The target is VacJ from Endozoicomonas, possibly a single domain of it: MKFVNRCVVNLKPAQPFINWVNTLGTDLPEDWSLEGGAYLLDEQNTEEELKIVIDQNAKAMMENELSAWEEDQTRWPLERSAEQLKTWFQVHVAVAGFDLSNDDLVRADLADLEVM

The starting design is a 72-residue minibinder: REIVVRLISRERDAGGRIRIWRLEVQGREYVLVYDRKAMIARVYDPDGNVYEFPTSPNTKLALKDALRVALR

A model of the two together, with the target as the first chain:
Amino acid sequence: MKFVNRCVVNLKPAQPFINWVNTLGTDLPEDWSLEGGAYLLDEQNTEEELKIVIDQNAKAMMENELSAWEEDQTRWPLERSAEQLKTWFQVHVAVAGFDLSNDDLVRADLADLEVM
Amino acid sequence: REIVVRLISRERDAGGRIRIWRLEVQGREYVLVYDRKAMIARVYDPDGNVYEFPTSPNTKLALKDALRVALR
């Protein structure tokens, strides 16, 4: 078992996000409880600094969740702020991350892998 | 230790429905194919094996599924 020098923010879809996905006309996931990303942020010295860093990254997290379902940004909600994120997702924070795998970590740069 | 995935190319069919990634991992070449409407992914490994499986309508989870299959 290894420490990861990151905090973990887990986003879980709330009803507004689910409603938005339903407007897209796509097939839906089998289980919404399995949706939502885990986001690794730099560790902070205080809870207040962590809240600031989470808010600073909120737009990026929101847009990552939206782009998974719709690449056309004209179909995204206009507001994508920290307040919007907290309305559209339940935000769960763990200050410690642990890696239970014996395997090497795989990293892929999403900016390189996505057609945008 | 980290395993780094390097993009070689991205392609789409004429309609934009099919997405294709050509990747290099540790000197070996993989092709990932995703049909979002059908919710099916296909992986071509460097040994010529082909794996086809149902996946998510969430494009990022589908890519993650395909990478997992490619690296197993």

The site has two main parts. A target strand, L105 to R107, pairs with the binder's first strand and leads on toward target L113. Separately, a target helix carrying N64, S67, A68 and W69 meets the start of the binder's helix and nearby loops, with the acidic target residues D27, E35 and E71 around it. All structures and outcomes here are computed rather than measured, with each effect inferred by comparing predicted interfaces. Every step mutates the working design, the best binder so far.

The first step, L to N at position 61, leaves predicted affinity about where it was. In the binder's helix, the leucine only grazes target E35, whereas asparagine hydrogen bonds to it. Binder K60 meanwhile loses its salt bridge to target E114, which may offset the gain. Leucine stays.

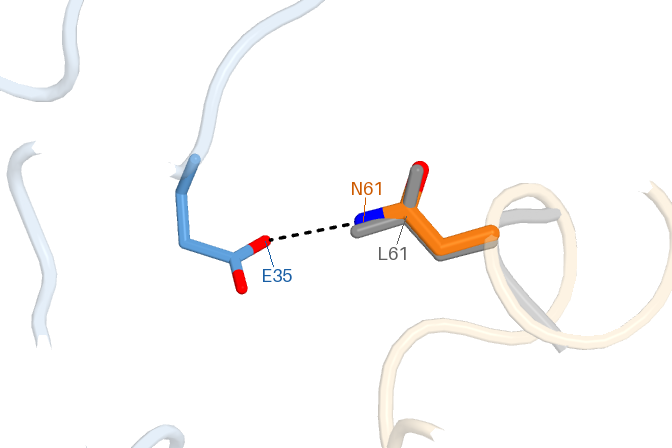
L to N at position 61 beside target E35, with the old side chain gray, the new one orange and the target blue. Throughout, dashed lines are the polar contacts of just the one model drawn; a bond that most other predictions lack is treated as absent in the text.

With E to W at position 2, computed binding hardly moves. This first-strand residue trades a salt bridge with target R107 for packing against both L105 and R107, and binder R1 loses its backbone hydrogen bond to target L105. The exchange looks even and is not kept.

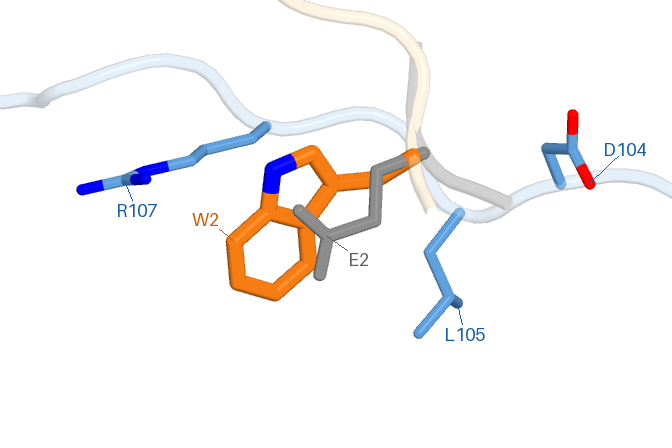
E to W at position 2, with target D104, L105 and R107.

R to M at position 19, on the second strand, is also predicted to be neutral. Methionine rests against target E71 but cannot form the arginine's salt bridge, so that charge pair appears dispensable. The working design is unchanged.

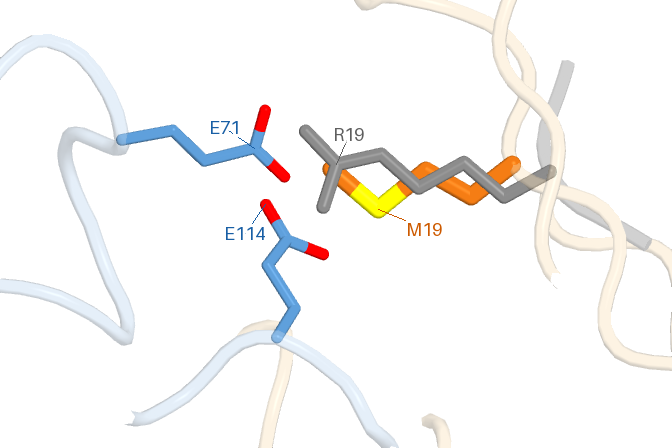
R to M at position 19, with target E71 and E114.

Together, E to D at position 2 and P to D at position 57 are expected to reduce affinity. Binder D2 keeps the salt bridge to target R107. In the loop before the helix, D57 still touches target W69 but loses the proline's contact with target D27, and neighbouring N58 loses its hydrogen bond to target E35. Replacing a rigid proline with a carboxylate near an acidic surface is a plausible cause, though neither mutation is tested alone. Both are dropped.

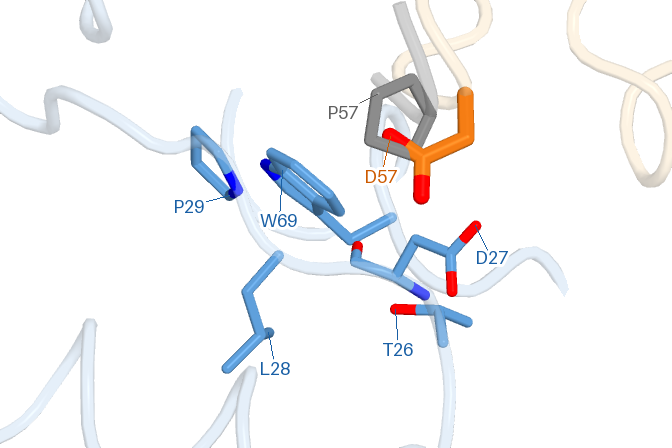
P to D at position 57, with target T26 to P29 and W69.

R to K at position 1 makes no real difference to computed binding. Lysine still lies against target D104, but the backbone hydrogen bond to target L105 goes, suggesting that this terminal bond matters little. Arginine remains.

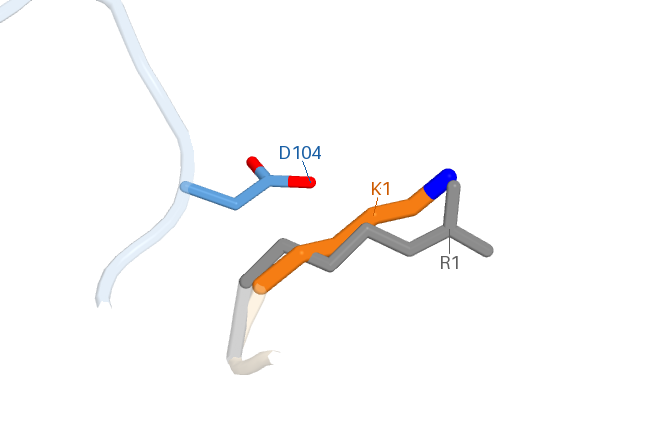
R to K at position 1, next to target D104.

Predicted affinity holds steady for I to K at position 3, which is not adopted. Lysine keeps the backbone hydrogen bonds to target L105 and R107 and the packing against D104 and V106. Strand pairing uses the main chain, and lysine's aliphatic stem can probably stand in for isoleucine.

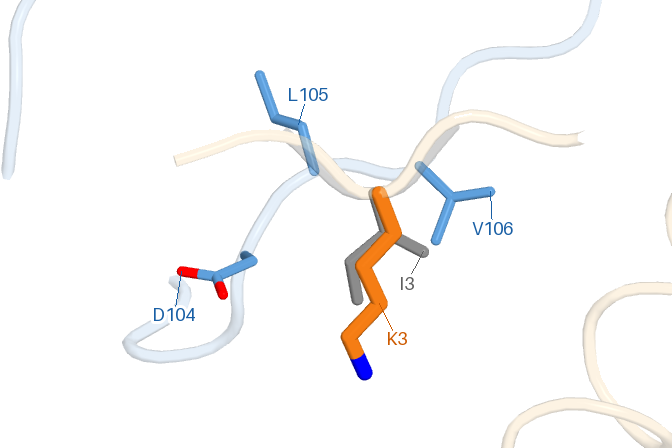
I to K at position 3, with target D104, L105 and V106.

On changing T to I at position 59, computed binding goes up. At the start of the binder's helix, isoleucine gives up the threonine's side-chain hydrogen bond to the backbone of target A68. It keeps the main-chain bond and packing there, and also reaches target E71. A somewhat larger nonpolar group seems to suit this spot better than a hydroxyl. Elsewhere, binder R36 meets target T26 and binder K37 forms a salt bridge with target D27, while the N-terminal contacts loosen. I59 enters the working design.

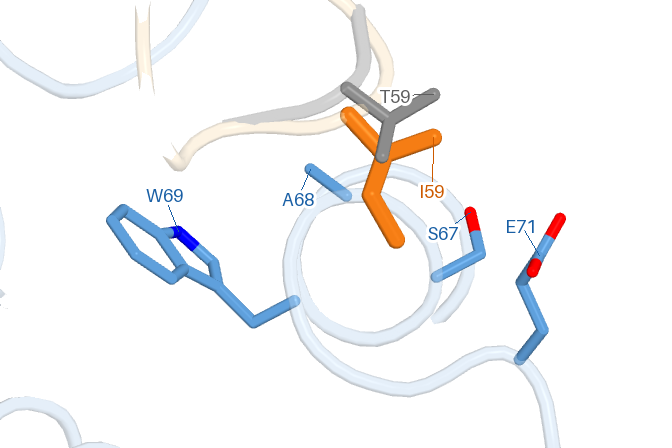
T to I at position 59, with target S67, A68, W69 and E71.

Next comes N to I at position 58, and predicted affinity falls sharply. The loop asparagine hydrogen bonds to target E35 while lying against target W69. Isoleucine has no side-chain donor for that bond, which may be the cause, but the mutant cannot be placed reliably enough to read its contacts. It is discarded.

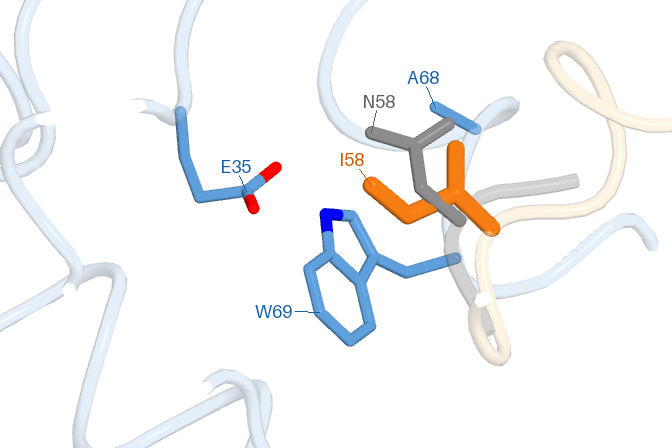
N to I at position 58, with target E35, A68 and W69.

R to K at position 12 is predicted to bind about as well as the working design. Either residue reaches from the first strand to form a salt bridge with target E71, so the two cations look interchangeable. R12 is retained.

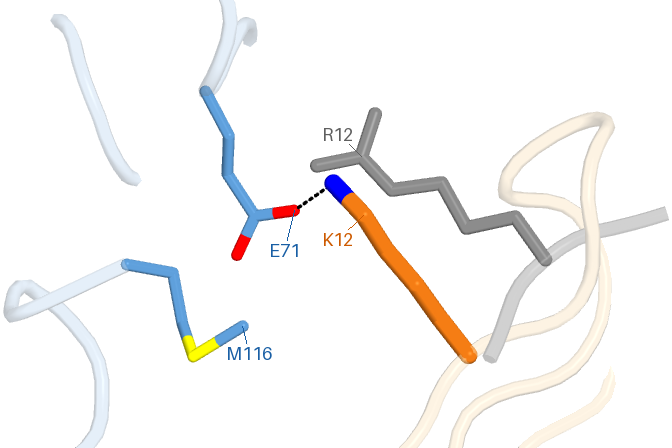
R to K at position 12, with target E71 and M116.

For R to S at position 36, computed binding goes down. The arginine extends from a binder loop to touch target T26 and hydrogen bond to the backbone of target W69. Serine, presumably too short, makes no lasting contact, and binder K37 loses its salt bridge too. Added pairing along the first strand does not make up the difference, so arginine stays.

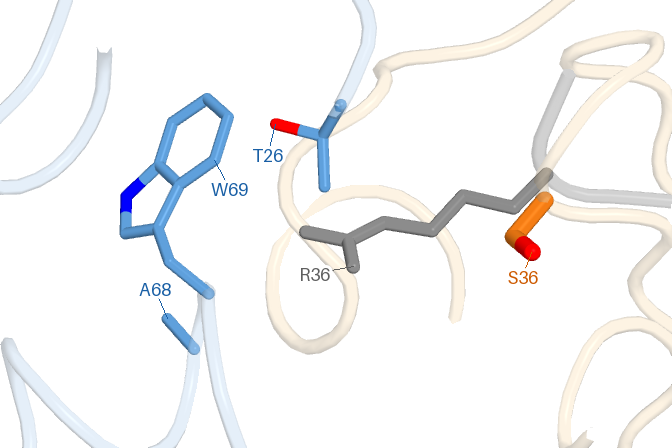
R to S at position 36, with target T26, A68 and W69.

I to Y at position 59 is predicted to bind worse. Tyrosine keeps the main-chain bond to target A68 but packs against target S67 and A68, no longer E71. The contacts of binder R36 with target T26 and binder K37 with target D27 also disappear. The ring may be too bulky to sit as isoleucine does, and I59 is kept.

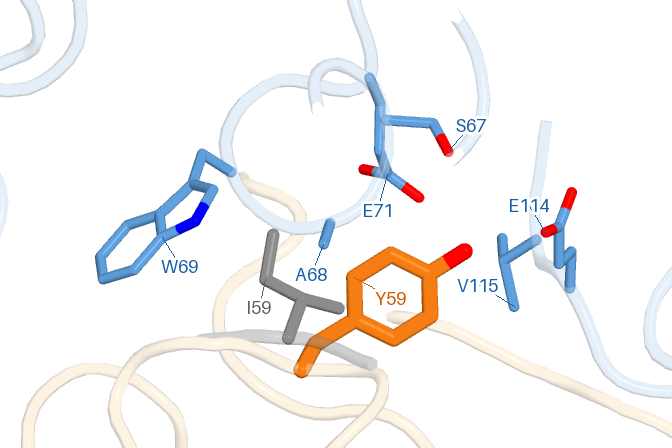
I to Y at position 59, with target S67 to W69, E71, E114 and V115.

The next step combines R to Y at position 19 with M to L at position 39, and predicted affinity rises. Y19 only brushes target E71, where arginine made a salt bridge. On the fourth strand, L39 settles against target D27, which methionine scarcely reached. Binder I3 regains its backbone bond to target L105, while binder K37 loses its salt bridge. The gain cannot be assigned to either mutation alone, and both are carried forward.

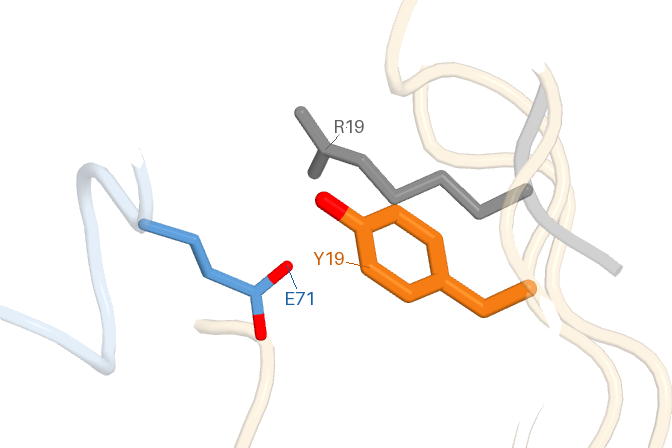
R to Y at position 19, beside target E71.

I to R at position 3 has little effect on computed binding, and isoleucine stays. Arginine loses the contact with target D104 but preserves the strand pairing and the packing against target V106. As with lysine, the backbone seems to count for more than the side chain.

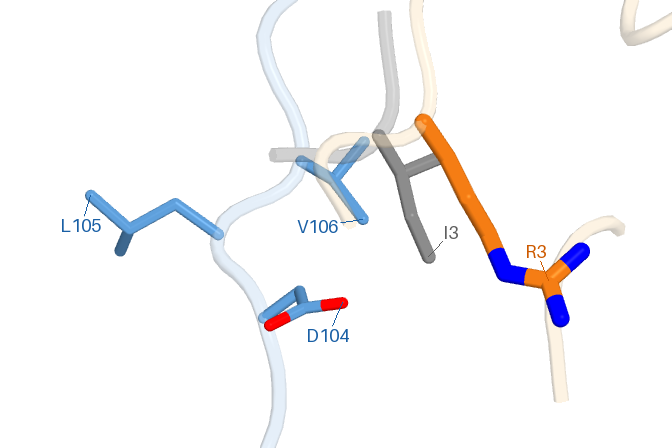
I to R at position 3, with target D104, L105 and V106.

After R to Y at position 10, predicted affinity is essentially the same. In the working design this first-strand arginine forms a salt bridge with target E71. Tyrosine substitutes a hydrogen bond and adds contact with target L113, apparently a fair trade, and is not taken up.

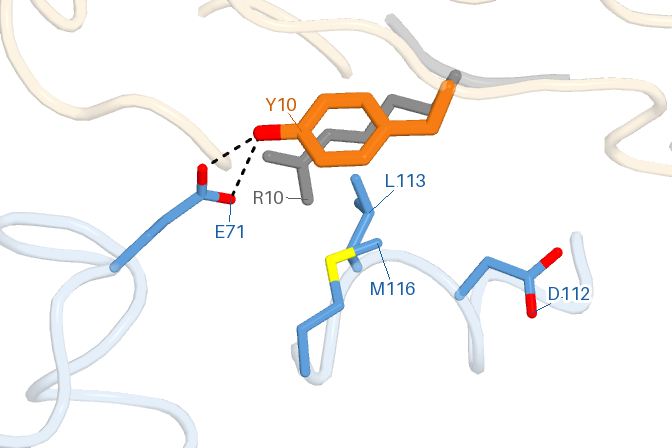
R to Y at position 10, with target E71, D112, L113 and M116.

N to R at position 58 is expected to reduce affinity greatly. Arginine still touches target W69 and replaces the hydrogen bond to target E35 with a salt bridge, so its own contacts do not explain the drop. However, binder I3, R36 and P57 lose contact with target D104, T26 and L28, respectively. The long side chain may disturb how the binder seats, and the mutation is rejected.

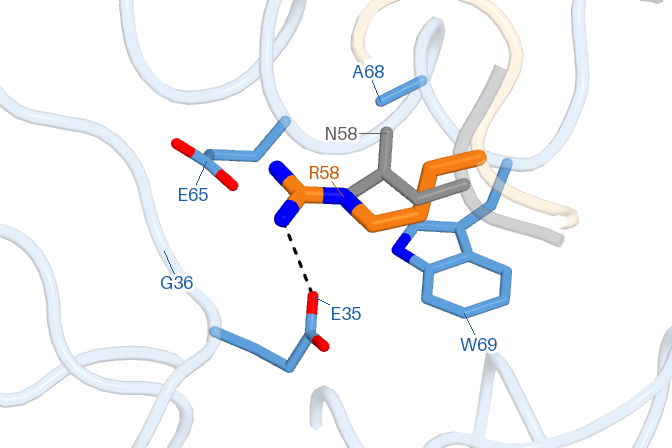
N to R at position 58, with target E35, G36, E65, A68 and W69.

Computed binding stays level with V to T at position 4. These similarly shaped residues both only skim target R107 from the first strand, so the hydroxyl probably has little to do. Valine remains.

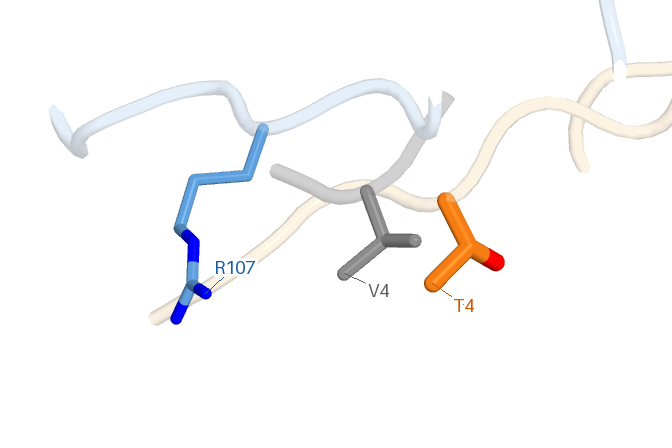
V to T at position 4, near target R107.

Pairing R to L at position 1 with R to K at position 12 produces no clear shift in predicted affinity. Binder L1 loses contact with target D104 but keeps the backbone bond to L105, and binder K12 maintains the salt bridge to target E71. Neither is carried forward.

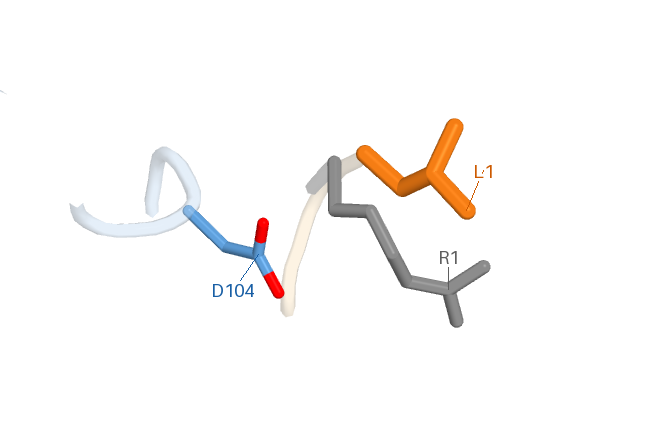
R to L at position 1, next to target D104.

L to F at position 7 is expected to enhance affinity. From the first strand, leucine touches target L110 and L113, and phenylalanine extends that to A108 and D109. Binder R10 and W21 also gain contact with target L113, and R10 with target M116. The broader ring probably covers this largely nonpolar patch more fully. F7 joins the working design.

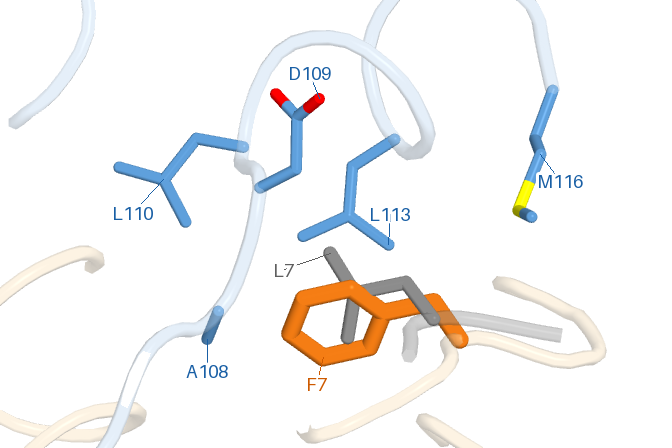
L to F at position 7, with target A108, D109, L110, L113 and M116.

With N to M at position 58, computed binding goes down steeply. Methionine lies against target A68 and W69 but offers no hydrogen bond to E35. Its binder neighbours P57 and I59 lose their packing against target L28 and A68, respectively. Taken with isoleucine and arginine, this suggests that the position needs both small size and a hydrogen-bond donor. Asparagine stays.

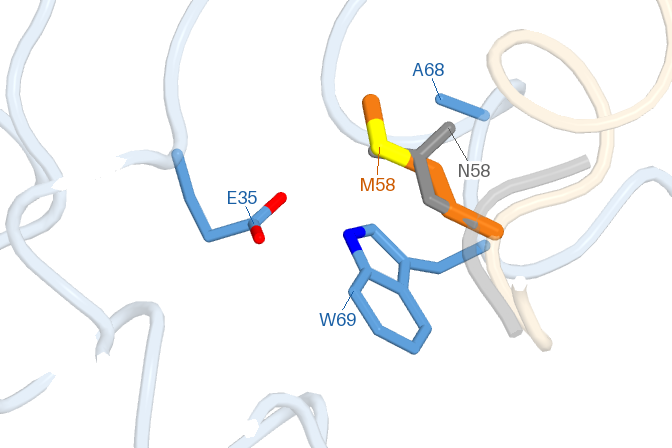
N to M at position 58, with target E35, A68 and W69.

The best design carries F7, Y19, L39 and I59, and is predicted to bind far better than the start, with a confidently modelled interface: REIVVRFISRERDAGGRIYIWRLEVQGREYVLVYDRKALIARVYDPDGNVYEFPTSPNIKLALKDALRVALR

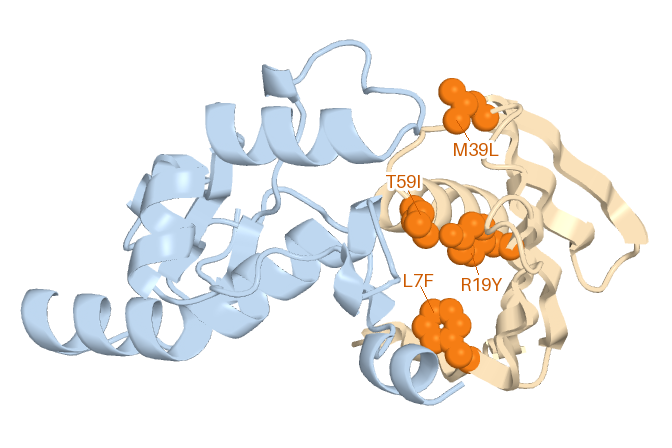
The final complex, with the target pale blue, the binder pale orange and the side chains that differ from the start as orange spheres.

The predictions favor a binder that pairs its first strand with target L105 to R107 through the backbone of positions 3 and 5, then lays a phenylalanine at position 7 across target A108 to L113. Side chains at binder positions 1 to 4 tolerate each single mutation tried. Against the target helix, the preferences are tighter: asparagine at 58 to engage target E35 and W69, a branched aliphatic residue at 59, and a long donor such as arginine at 36 to reach the target backbone. Binder Y19 and L39 are favored as a pair, and in the final model Y19 hydrogen bonds to target E71 alongside salt bridges from binder R10 and R12.

The models argue most strongly against replacing N58, even with a residue that gains a salt bridge. They also disfavor tyrosine at 59, a short side chain at 36 and, less certainly, an acid in place of P57.